The target is the glycosyltransferase 2-like domain-containing protein from Chloroflexota, and the binder is a 66-residue minibinder.

Target sequence: MGEAEAYNLALKQSRGQYILLLDSNNEVTGDIFTPLAKTLADKDIGITGSHGMTTEDLRHFEESATPQVDAIVGSCLAFRRALLRQVGLFDEQYRSSYYMDIDFNFAVRDAGFEVVVTPDLPLSQHAPQPDTSLSDSTRAEQQRLNKRNFYRFLEKWGSREDLLSDIDEDADEDNRDNEEDEDNEAE

Starting binder sequence: SAPEVKITVDAEAKTLIIDFDYDEEKKSFVARLYLVGDDYTEHPATFEITYKDGKEIVIEEIEPEE

Predicted starting complex, target first:
């Protein structure tokens, strides 16, 4: 069974007003529920969480210092359960977790909602421990699934720069010398 | 002072899915935890966590419906 399919089975059993996805390498160290509920009280906000990312090209996502981001990372990701009636469940063609969370963010943005970071959530994140028994063939299979997920995401969202809007882009351009940027596009 | 809420995932699960309600008038919440691991579990363990009177967390395992 794929990762998204497993998530969706659990979501179909859920009953509460709010949903929180939380990776097992996180430890909750205080009341995480109250701040999440307060953020989600704003009906314009569809998703919140502990960390966010921005992108300029829908291919490279970077962690953002600002609360308004293009996507919330799935390691701590919350939304109103009723949102699922508007945007649907996770896309079950994502059989591993890579980009599955980002895809859901973009479905929510496409529906007209914002995503925003809730600062100072009471979390302690443990470093992921590599499984000492993981074989090379298992790692290769995981990488193959991740590559497939990336291309699925590009197929669905790769041309949807309209969903990023100009808000984050405008702020970045005011602070930077974009005309002299010589990053990896420096041909 | 806010009650101490601690959630630690041991070993087998990769992700928790948590649904919750918050009642601002009663200053309480109820949460249910669904464990999603390497093997899909068709019977996730469900726990109800209630913050009572702003000072006490009550944790109670509840039986899944069917």
């Amino acid at each position: 069974m794929g990762e998204a399919e497993a998530y969706n089975l659990a979501l179909k059993q859920s009953r509460g007003q709010y949903i929180l996805l939380l990776d097992s390498n996180n430890e909750v160290t205080g009341d995480i529920f109250t701040p999440l509920a307060k953020t989600l009280a704003d009906k314009d906000i569809g998703i919140t969480g502990s960390h966010g990312m921005t992108t300029e090209d829908l291919r490279h996502f970077e962690e953002s210092a600002t609360p308004q981001v293009d996507a919330i990372v799935g390691s701590c990701l919350a939304f109103r359960r009723a949102l699922l009636r508007q945007v649907g469940l996770f896309d079950e063609q994502y059989r591993s977790s890579y980009y599955m969370d980002i895809d859901f963010n973009f479905a929510v943005r496409d529906a007209g909602f914002e995503v925003v970071v809730t600062p100072d959530l009471p979390l302690s994140q443990h470093a992921p421990q590599p499984d000492t028994s993981l074989s090379d063939s298992t790692r290769a299979e995981q990488q193959r699934l991740n590559k497939r997920n990336f291309y699925r995401f590009l197929e669905k969202w790769g041309s949807r720069e309209d969903l990023l809007s100009d808000i984050d882009e405008d702020a970045d351009e005011d602070n930077r010398d974009n005309e002299e940027d010589e990053d990896n596009e420096a041909e | 002072s806010a009650p101490e809420v601690k959630i630690t995932v041991d070993a087998e699960a990769k992700t928790l899915i948590i649904d919750f309600d918050y009642d601002e008038e009663k200053k309480s919440f109820v949460a249910r935890l669904y464990l999603v691991g390497d093997d899909y579990t068709e019977h996730p363990a469900t726990f109800e966590i209630t913050y009572k009177d702003g000072k006490e967390i009550v944790i109670e395992e509840i039986e899944p419906e069917e």

Nothing here was measured: the structures are computed, and the effect of each sequence change was estimated from how favorably a structure prediction model rated the interface.

### Mutant 1: positions 17 and 51

The starting design served as the first baseline. This mutant combined I to V at position 17, in the binder's first strand, with Y to F at position 51, in its third. Computed binding went up, and the mutant became the baseline. V17 kept the target's A10 and L21 but lost Y7, while F51 gained contact with the target's F33, which Y51 had not steadily touched. Losing the tyrosine hydroxyl may have suited that nonpolar neighbor, though the two substitutions were not separated.

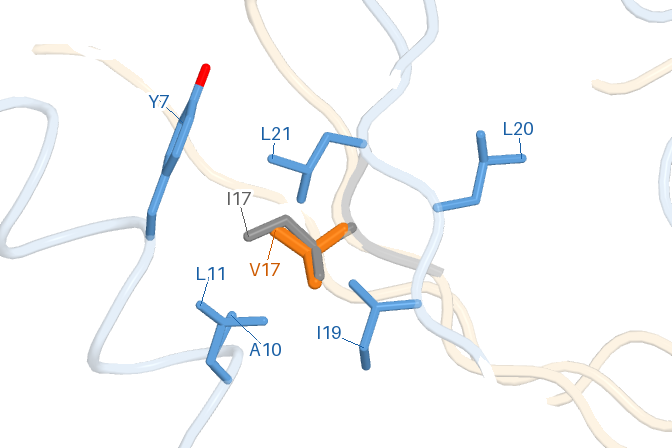
Substitution of I (gray) by V (orange) at binder position 17, with target residues Y7, A10, L11, I19, L20 and L21 in blue. These views use one predicted model apiece and draw its polar contacts as dashes; only those that persist from model to model count as bonds in the text.

### Mutant 2: positions 13, 32 and 42

Three substitutions were made together: A to M at position 13, R to Y at position 32 and E to R at position 42. Predicted affinity fell, and the baseline stayed. Before the change, A13's backbone hydrogen-bonded to the target's S24, R32 lay against the target's R15 despite their like charges, and E42 only grazed the target's L9. The model did not settle on a reliable placement for the mutant, so its contacts cannot explain the drop or single out a substitution.

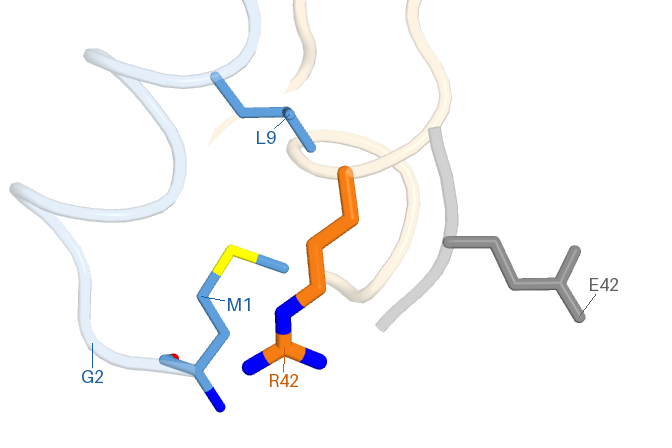
Substitution of E by R at binder position 42, laid onto the earlier design's pose, with target residues M1, G2 and L9.

### Mutant 3: positions 15, 21 and 66

T to A at position 15 and D to E at position 21, both in the first strand, were joined by E to N at position 66, near the tail. The combination was favored by the calculation and became the baseline. A15 still touched the target's Y7 but gave up T15's hydrogen bond to it. E21 gained a side-chain hydrogen bond to the backbone of the target's Q17, which the longer acid may have helped to reach. Position 66 had no steady target contact either way. Which substitution mattered is unresolved.

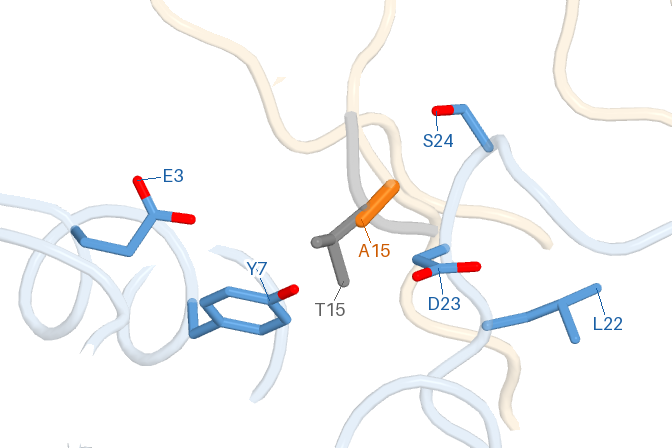
Substitution of T by A at binder position 15, with target residues E3, Y7, L22, D23 and S24.

### Mutant 4: positions 29 and 34

Two second-strand aromatics were exchanged for larger ones: F to W at position 29 and Y to W at position 34. Computed binding was essentially unchanged, so the baseline stayed. W29 kept the target's F33, T34 and A37, and added Y18 and a hydrogen bond to T34. W34 still lay against the target's A10, Q13 and S14 but lost Y34's hydrogen bond to the backbone of Q13. These gains and losses may have offset each other.

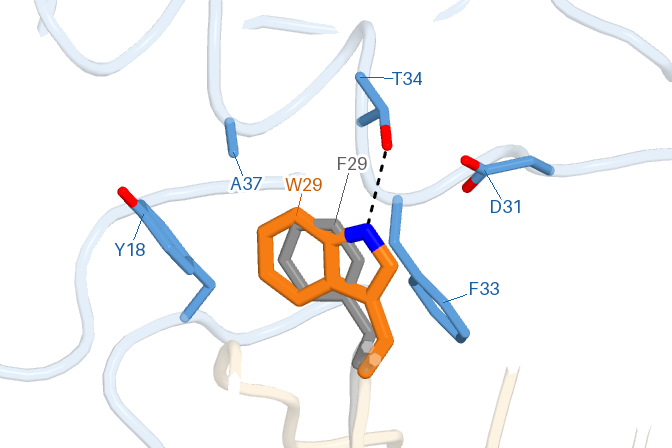
Substitution of F by W at binder position 29, with target residues Y18, D31, F33, T34 and A37.

### Mutant 5: positions 34, 40 and 63

This mutant carried Y to F at position 34, Y to D at position 40 and E to K at position 63. The calculation saw no real difference, and the baseline was kept. F34 remained against the target's Q13 and S14 but lost A10 and the hydrogen bond to Q13's backbone. Y40 had only brushed the target's A6, and D40 touched nothing steadily; neither did position 63, before or after. The hydroxyl of Y34 may therefore matter little to the prediction.

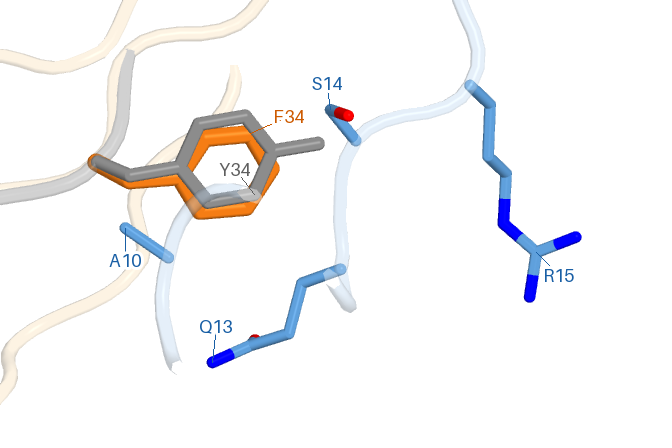
Substitution of Y by F at binder position 34, with target residues A10, Q13, S14 and R15.

### Mutant 6: positions 5, 41 and 44

V to L at position 5, in the binder's opening loop, was combined with T to A at position 41 and P to I at position 44, both in the third strand. Predicted affinity rose, and this mutant became the baseline. L5 kept the target's G30, paired with it backbone to backbone, and added F33, perhaps because its side chain is larger. A41 gained contact with the target's L9 and A10, and its backbone hydrogen-bonded to Q13. Position 44 had no steady contact in either version. The gain belongs to the set.

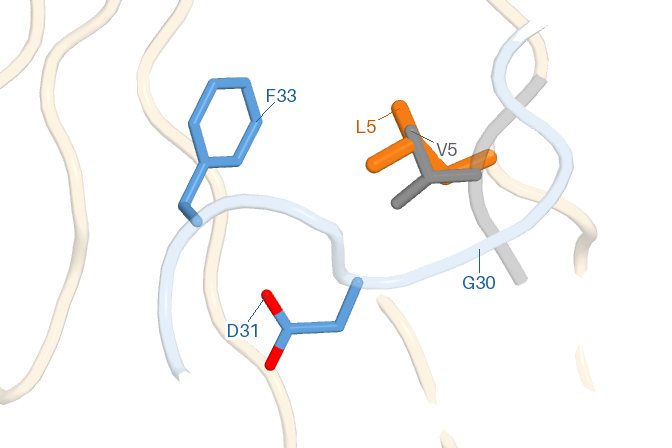
Substitution of V by L at binder position 5, with target residues G30, D31 and F33.

### Mutant 7: positions 34, 54 and 64

Y to W at position 34 was tried with G to A at position 54 and P to E at position 64. Computed binding held level, leaving the baseline in place. W34 kept Y34's contacts with the target's A10, Q13 and S14 but not its hydrogen bond to Q13's backbone. A41's backbone hydrogen bond to Q13 also disappeared. Positions 54 and 64 lacked steady target contact throughout. Tryptophan's broad aromatic surface may have made up for the lost polar contact.

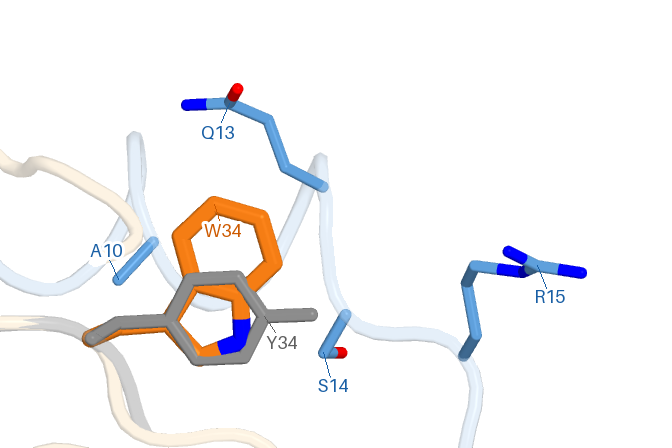
Substitution of Y by W at binder position 34, with target residues A10, Q13, S14 and R15.

### Mutant 8: positions 7, 29 and 32

The substitutions were I to M at position 7, F to Y at position 29 and R to Q at position 32. The mutant was predicted to bind about as well as the baseline, which stayed. M7 preserved both the packing and the backbone pairing with the target's V28, as might be expected of another nonpolar side chain. Y29 kept the target's F33 and T34 and added hydrogen bonds to T34. Q32, like R32, made only marginal contact with the target's R15.

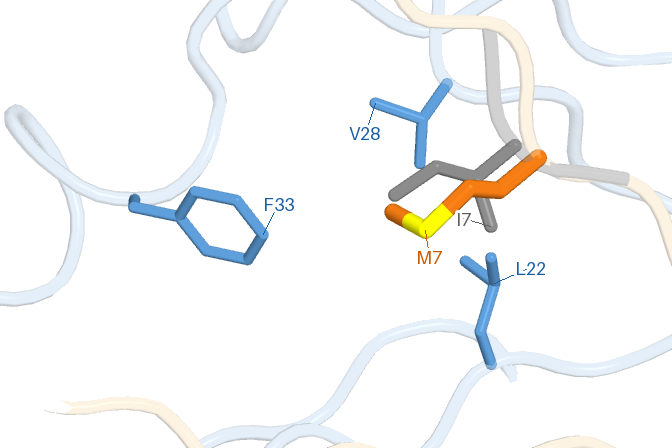
Substitution of I by M at binder position 7, with target residues L22, V28 and F33.

### Mutant 9: positions 32, 41 and 49

R to Q at position 32 returned, now beside A to Q at position 41 and I to L at position 49. Computed binding went down sharply, and the baseline stayed. Q41 still touched the target's L9 and A10, and it exchanged A41's backbone hydrogen bond to Q13 for another hydrogen bond to that residue. A polar side chain may suit L9 and A10 poorly. L49 kept I49's contact with the target's F33, so the contacts do not account for so large a drop.

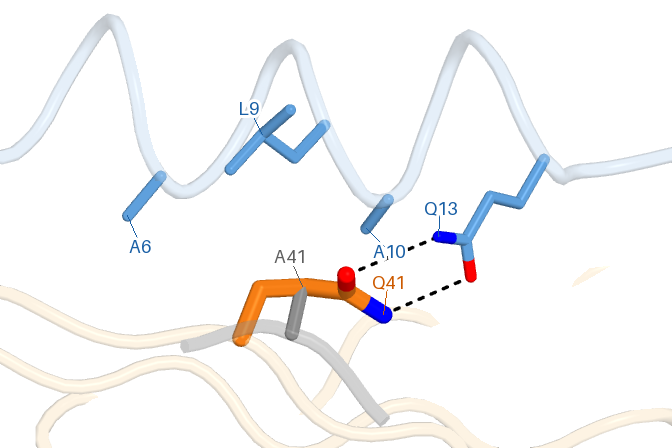
Substitution of A by Q at binder position 41, with target residues A6, L9, A10 and Q13.

### Mutant 10: positions 14 and 34

K to R at position 14, in the first strand, was paired with Y to H at position 34. This was disfavored by the calculation, and the baseline stayed. R14 kept the salt bridge to the target's E3 but lost the backbone pairing with S24. H34 held on to the target's Q13 alone, losing A10, S14 and the hydrogen bond to Q13's backbone. Histidine, smaller and more polar than tyrosine, may be a weaker partner here, but either substitution could be responsible.

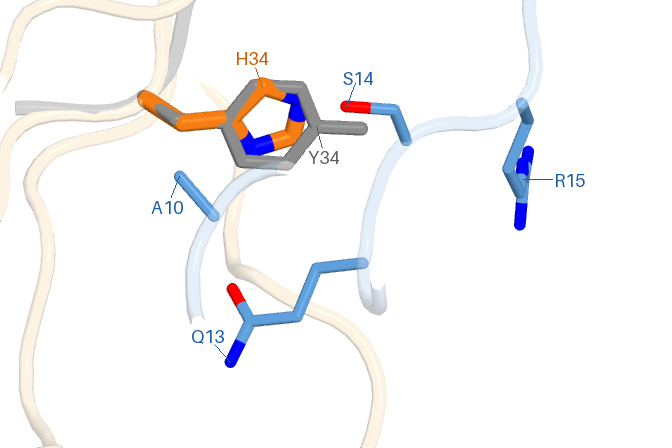
Substitution of Y by H at binder position 34, with target residues A10, Q13, S14 and R15.

### Mutant 11: positions 29 and 62

F to W at position 29 was accompanied by I to V at position 62, in the tail. Predicted affinity barely moved, and the baseline was retained. W29 kept the target's F33 and T34 and added Y18, A37 and a hydrogen bond to T34. Position 62 had no steady contact before or after. The contacts do not show why W29's wider reach brought no computed benefit.

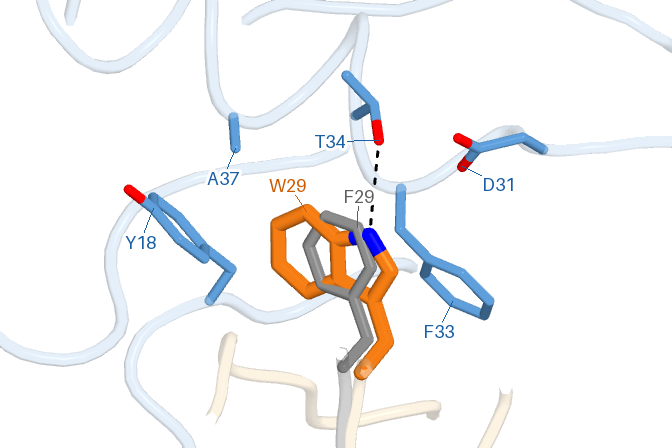
Substitution of F by W at binder position 29 in the position 62 mutant, with target residues Y18, D31, F33, T34 and A37.

### Mutant 12: positions 29 and 34

Here F to W at position 29 was coupled with Y to F at position 34. The calculation again put the mutant level with the baseline, which stayed. W29 made the same added contacts with the target's Y18, T34 and A37. F34 kept the target's A10, Q13 and S14, losing only the hydrogen bond to Q13's backbone. Keeping an aromatic ring at position 34 may have been enough to preserve the prediction.

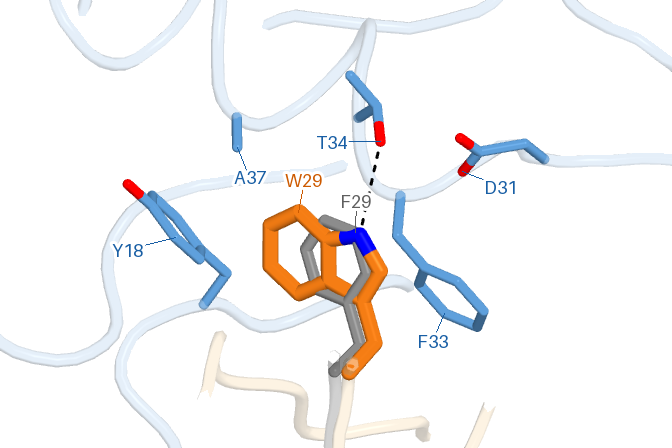
Substitution of F by W at binder position 29 in the position 34 mutant, with target residues Y18, D31, F33, T34 and A37.

### Mutant 13: positions 9, 21 and 29

This mutant joined V to L at position 9, E to D at position 21 and F to R at position 29. It was predicted to diminish binding strongly, so the baseline stayed. L9 lost the target's L22 but kept D23 and S24, and D21 hydrogen-bonded to Q17's backbone. R29 formed a salt bridge with the target's D31 and still touched F33. Putting a charge beside nonpolar F33 may have cost more than the salt bridge returned, though the substitutions were not isolated.

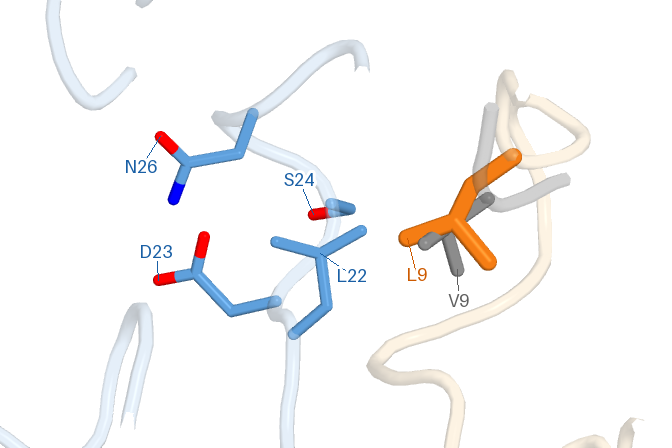
Substitution of V by L at binder position 9, with target residues L22, D23, S24 and N26.

### Mutant 14: positions 20, 21 and 29

F to W at position 20 and E to I at position 21, neighbors in the first strand, were combined with F to M at position 29. The set was predicted to boost binding and became the baseline. W20 kept its backbone pairing with the target's Q17 and Y18 and its contacts with Y18, F33 and L36, then added I19 and L20, plausibly through its larger aromatic surface. I21 still lay on the target's Q17. M29 kept F33 but lost T34.

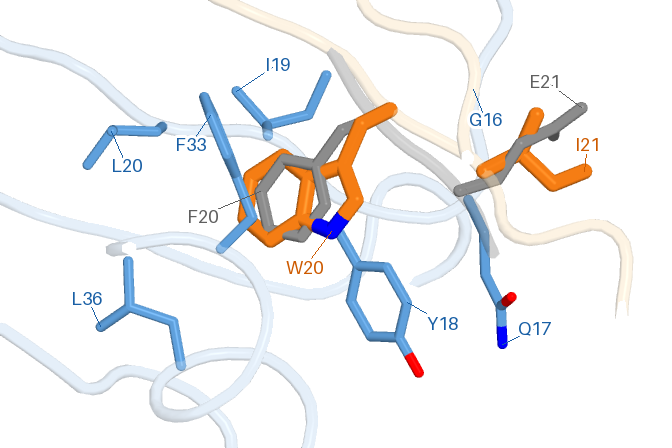
Substitutions of F by W at binder position 20 and E by I at position 21, with target residues G16, Q17, Y18, I19, L20, F33 and L36.

### Mutant 15: positions 20 and 43

W to F at position 20 was made with H to K at position 43. Computed binding dropped a long way, and the baseline stayed. F20 kept the target's Y18 and F33 but lost I19, L20 and L36, and the neighboring Y22 lost its hydrogen bonds to the backbones of F33 and T34. Position 43 grazed the target's Q13 in both versions. The smaller ring's reduced contact is a likely, though not isolated, cause.

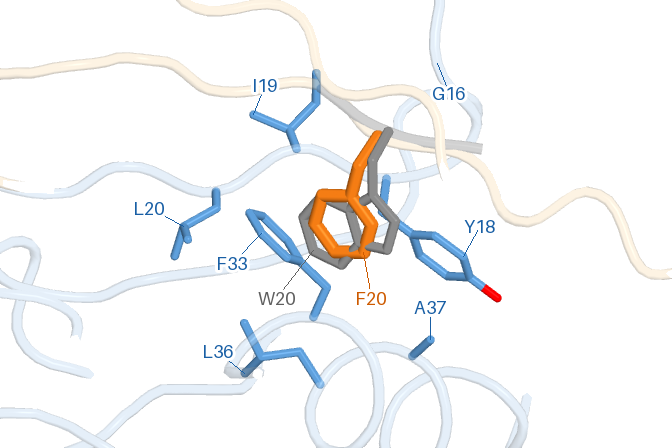
Substitution of W by F at binder position 20, with target residues G16, Y18, I19, L20, F33, L36 and A37.

### Mutant 16: positions 20, 29 and 34

The changes were W to F at position 20, M to W at position 29 and Y to W at position 34. Predicted affinity fell, and the baseline was kept. F20 lost the target's I19, while W29 gained Y18, T34 and A37. W34 lost S14 and the hydrogen bond to Q13's backbone. Extra aromatic surface at position 29 may not replace what W20 supplies.

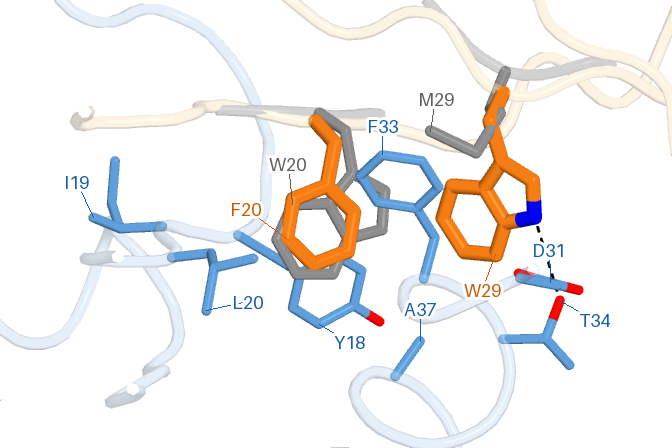
Substitutions of W by F at binder position 20 and M by W at position 29, with target residues Y18, I19, L20, D31, F33, T34 and A37.

### Mutant 17: positions 29, 34 and 36

M to W at position 29, Y to W at position 34 and V to I at position 36 altered three second-strand sites. The calculation disfavored the mutant heavily, and the baseline stayed. W29 again gained the target's Y18, T34 and A37, and I36 added Y7 to V36's contact with A6. Y22, however, lost its hydrogen bonds to the backbones of F33 and T34. Three larger side chains together may have fitted poorly, but no one substitution can be blamed.

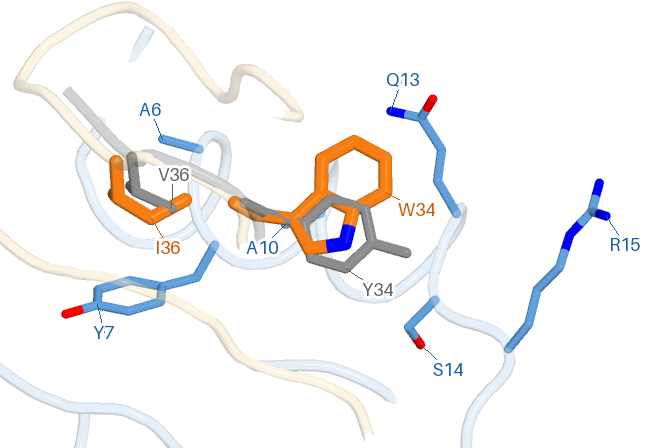
Substitutions of Y by W at binder position 34 and V by I at position 36, with target residues A6, Y7, A10, Q13, S14 and R15.

### Mutant 18: positions 20, 21 and 34

This mutant combined W to F at position 20, I to E at position 21 and Y to W at position 34. Computed binding went down, and the baseline stayed. F20 lost the target's I19, E21 added G16 to Q17, and W34 gave up S14 and the hydrogen bond to Q13's backbone. K14's salt bridge to the target's E3 was also lost. Reduced aromatic surface at position 20 may have contributed.

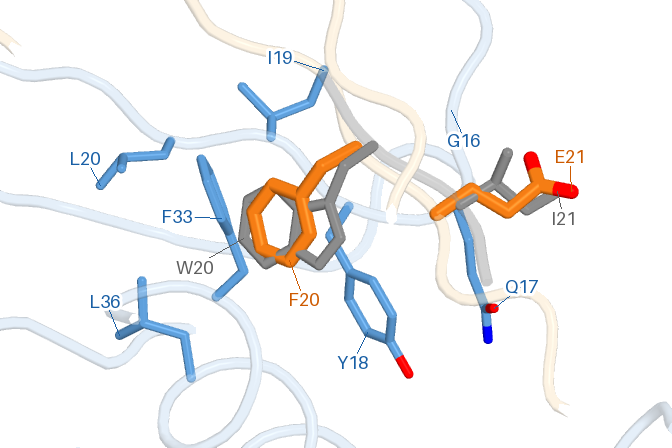
Substitutions of W by F at binder position 20 and I by E at position 21, with target residues G16, Q17, Y18, I19, L20, F33 and L36.

### The best design and what the target wants

The best design was the mutant that brought in W20, I21 and M29 together, on top of the earlier accepted substitutions. Its predicted affinity was far above that of the starting design; whether it really binds is unknown.

Final binder sequence: SAPELKITVDAEAKALVIDWIYDEEKKSMVARLYLVGDDYAEHIATFEITFKDGKEIVIEEIEPEN

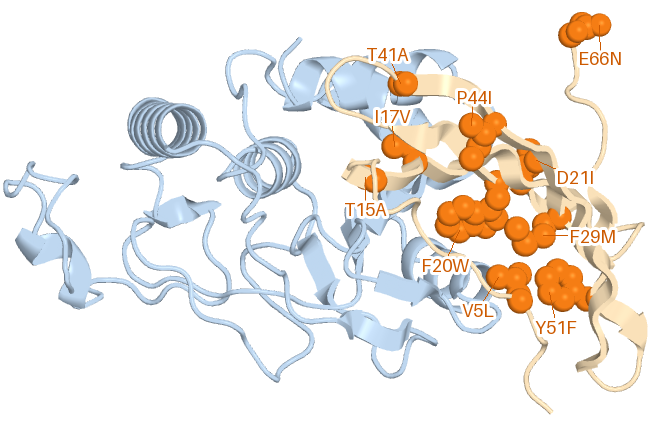
The whole final complex, with the target in pale blue, the binder in pale orange and the side chains that differ from the start as orange spheres.

The binder's first strand carries much of the modelled interface, with L16, I18 and W20 pairing along the target's edge from L22 to Q17. Position 20 gives the clearest lesson: the predictions favor a large aromatic, W over F, against the target's Y18, L20 and F33. W arrived in a favored set, and all three returns to F lowered computed binding, though always with other changes. At neighboring position 21, I did better than E in mixed sets.

Around the target's F33, the predictions favor nonpolar side chains, such as L at position 5 and M at position 29. W and Y at position 29 were neutral in the earlier background; R there came with a large predicted loss, so a charge is best avoided. Near the target's L9 and A10, small A at position 41 looks preferable to Q.

Position 34 wants an aromatic. Y, F and W scored alike in the earlier background, H appeared in a weaker mutant, and W appeared only in losing sets after W20 arrived, so Y is the safer choice. K14 and K6 suit the acidic E3 and E27 of the target; K6 was never varied, and K14 only once, alongside another change.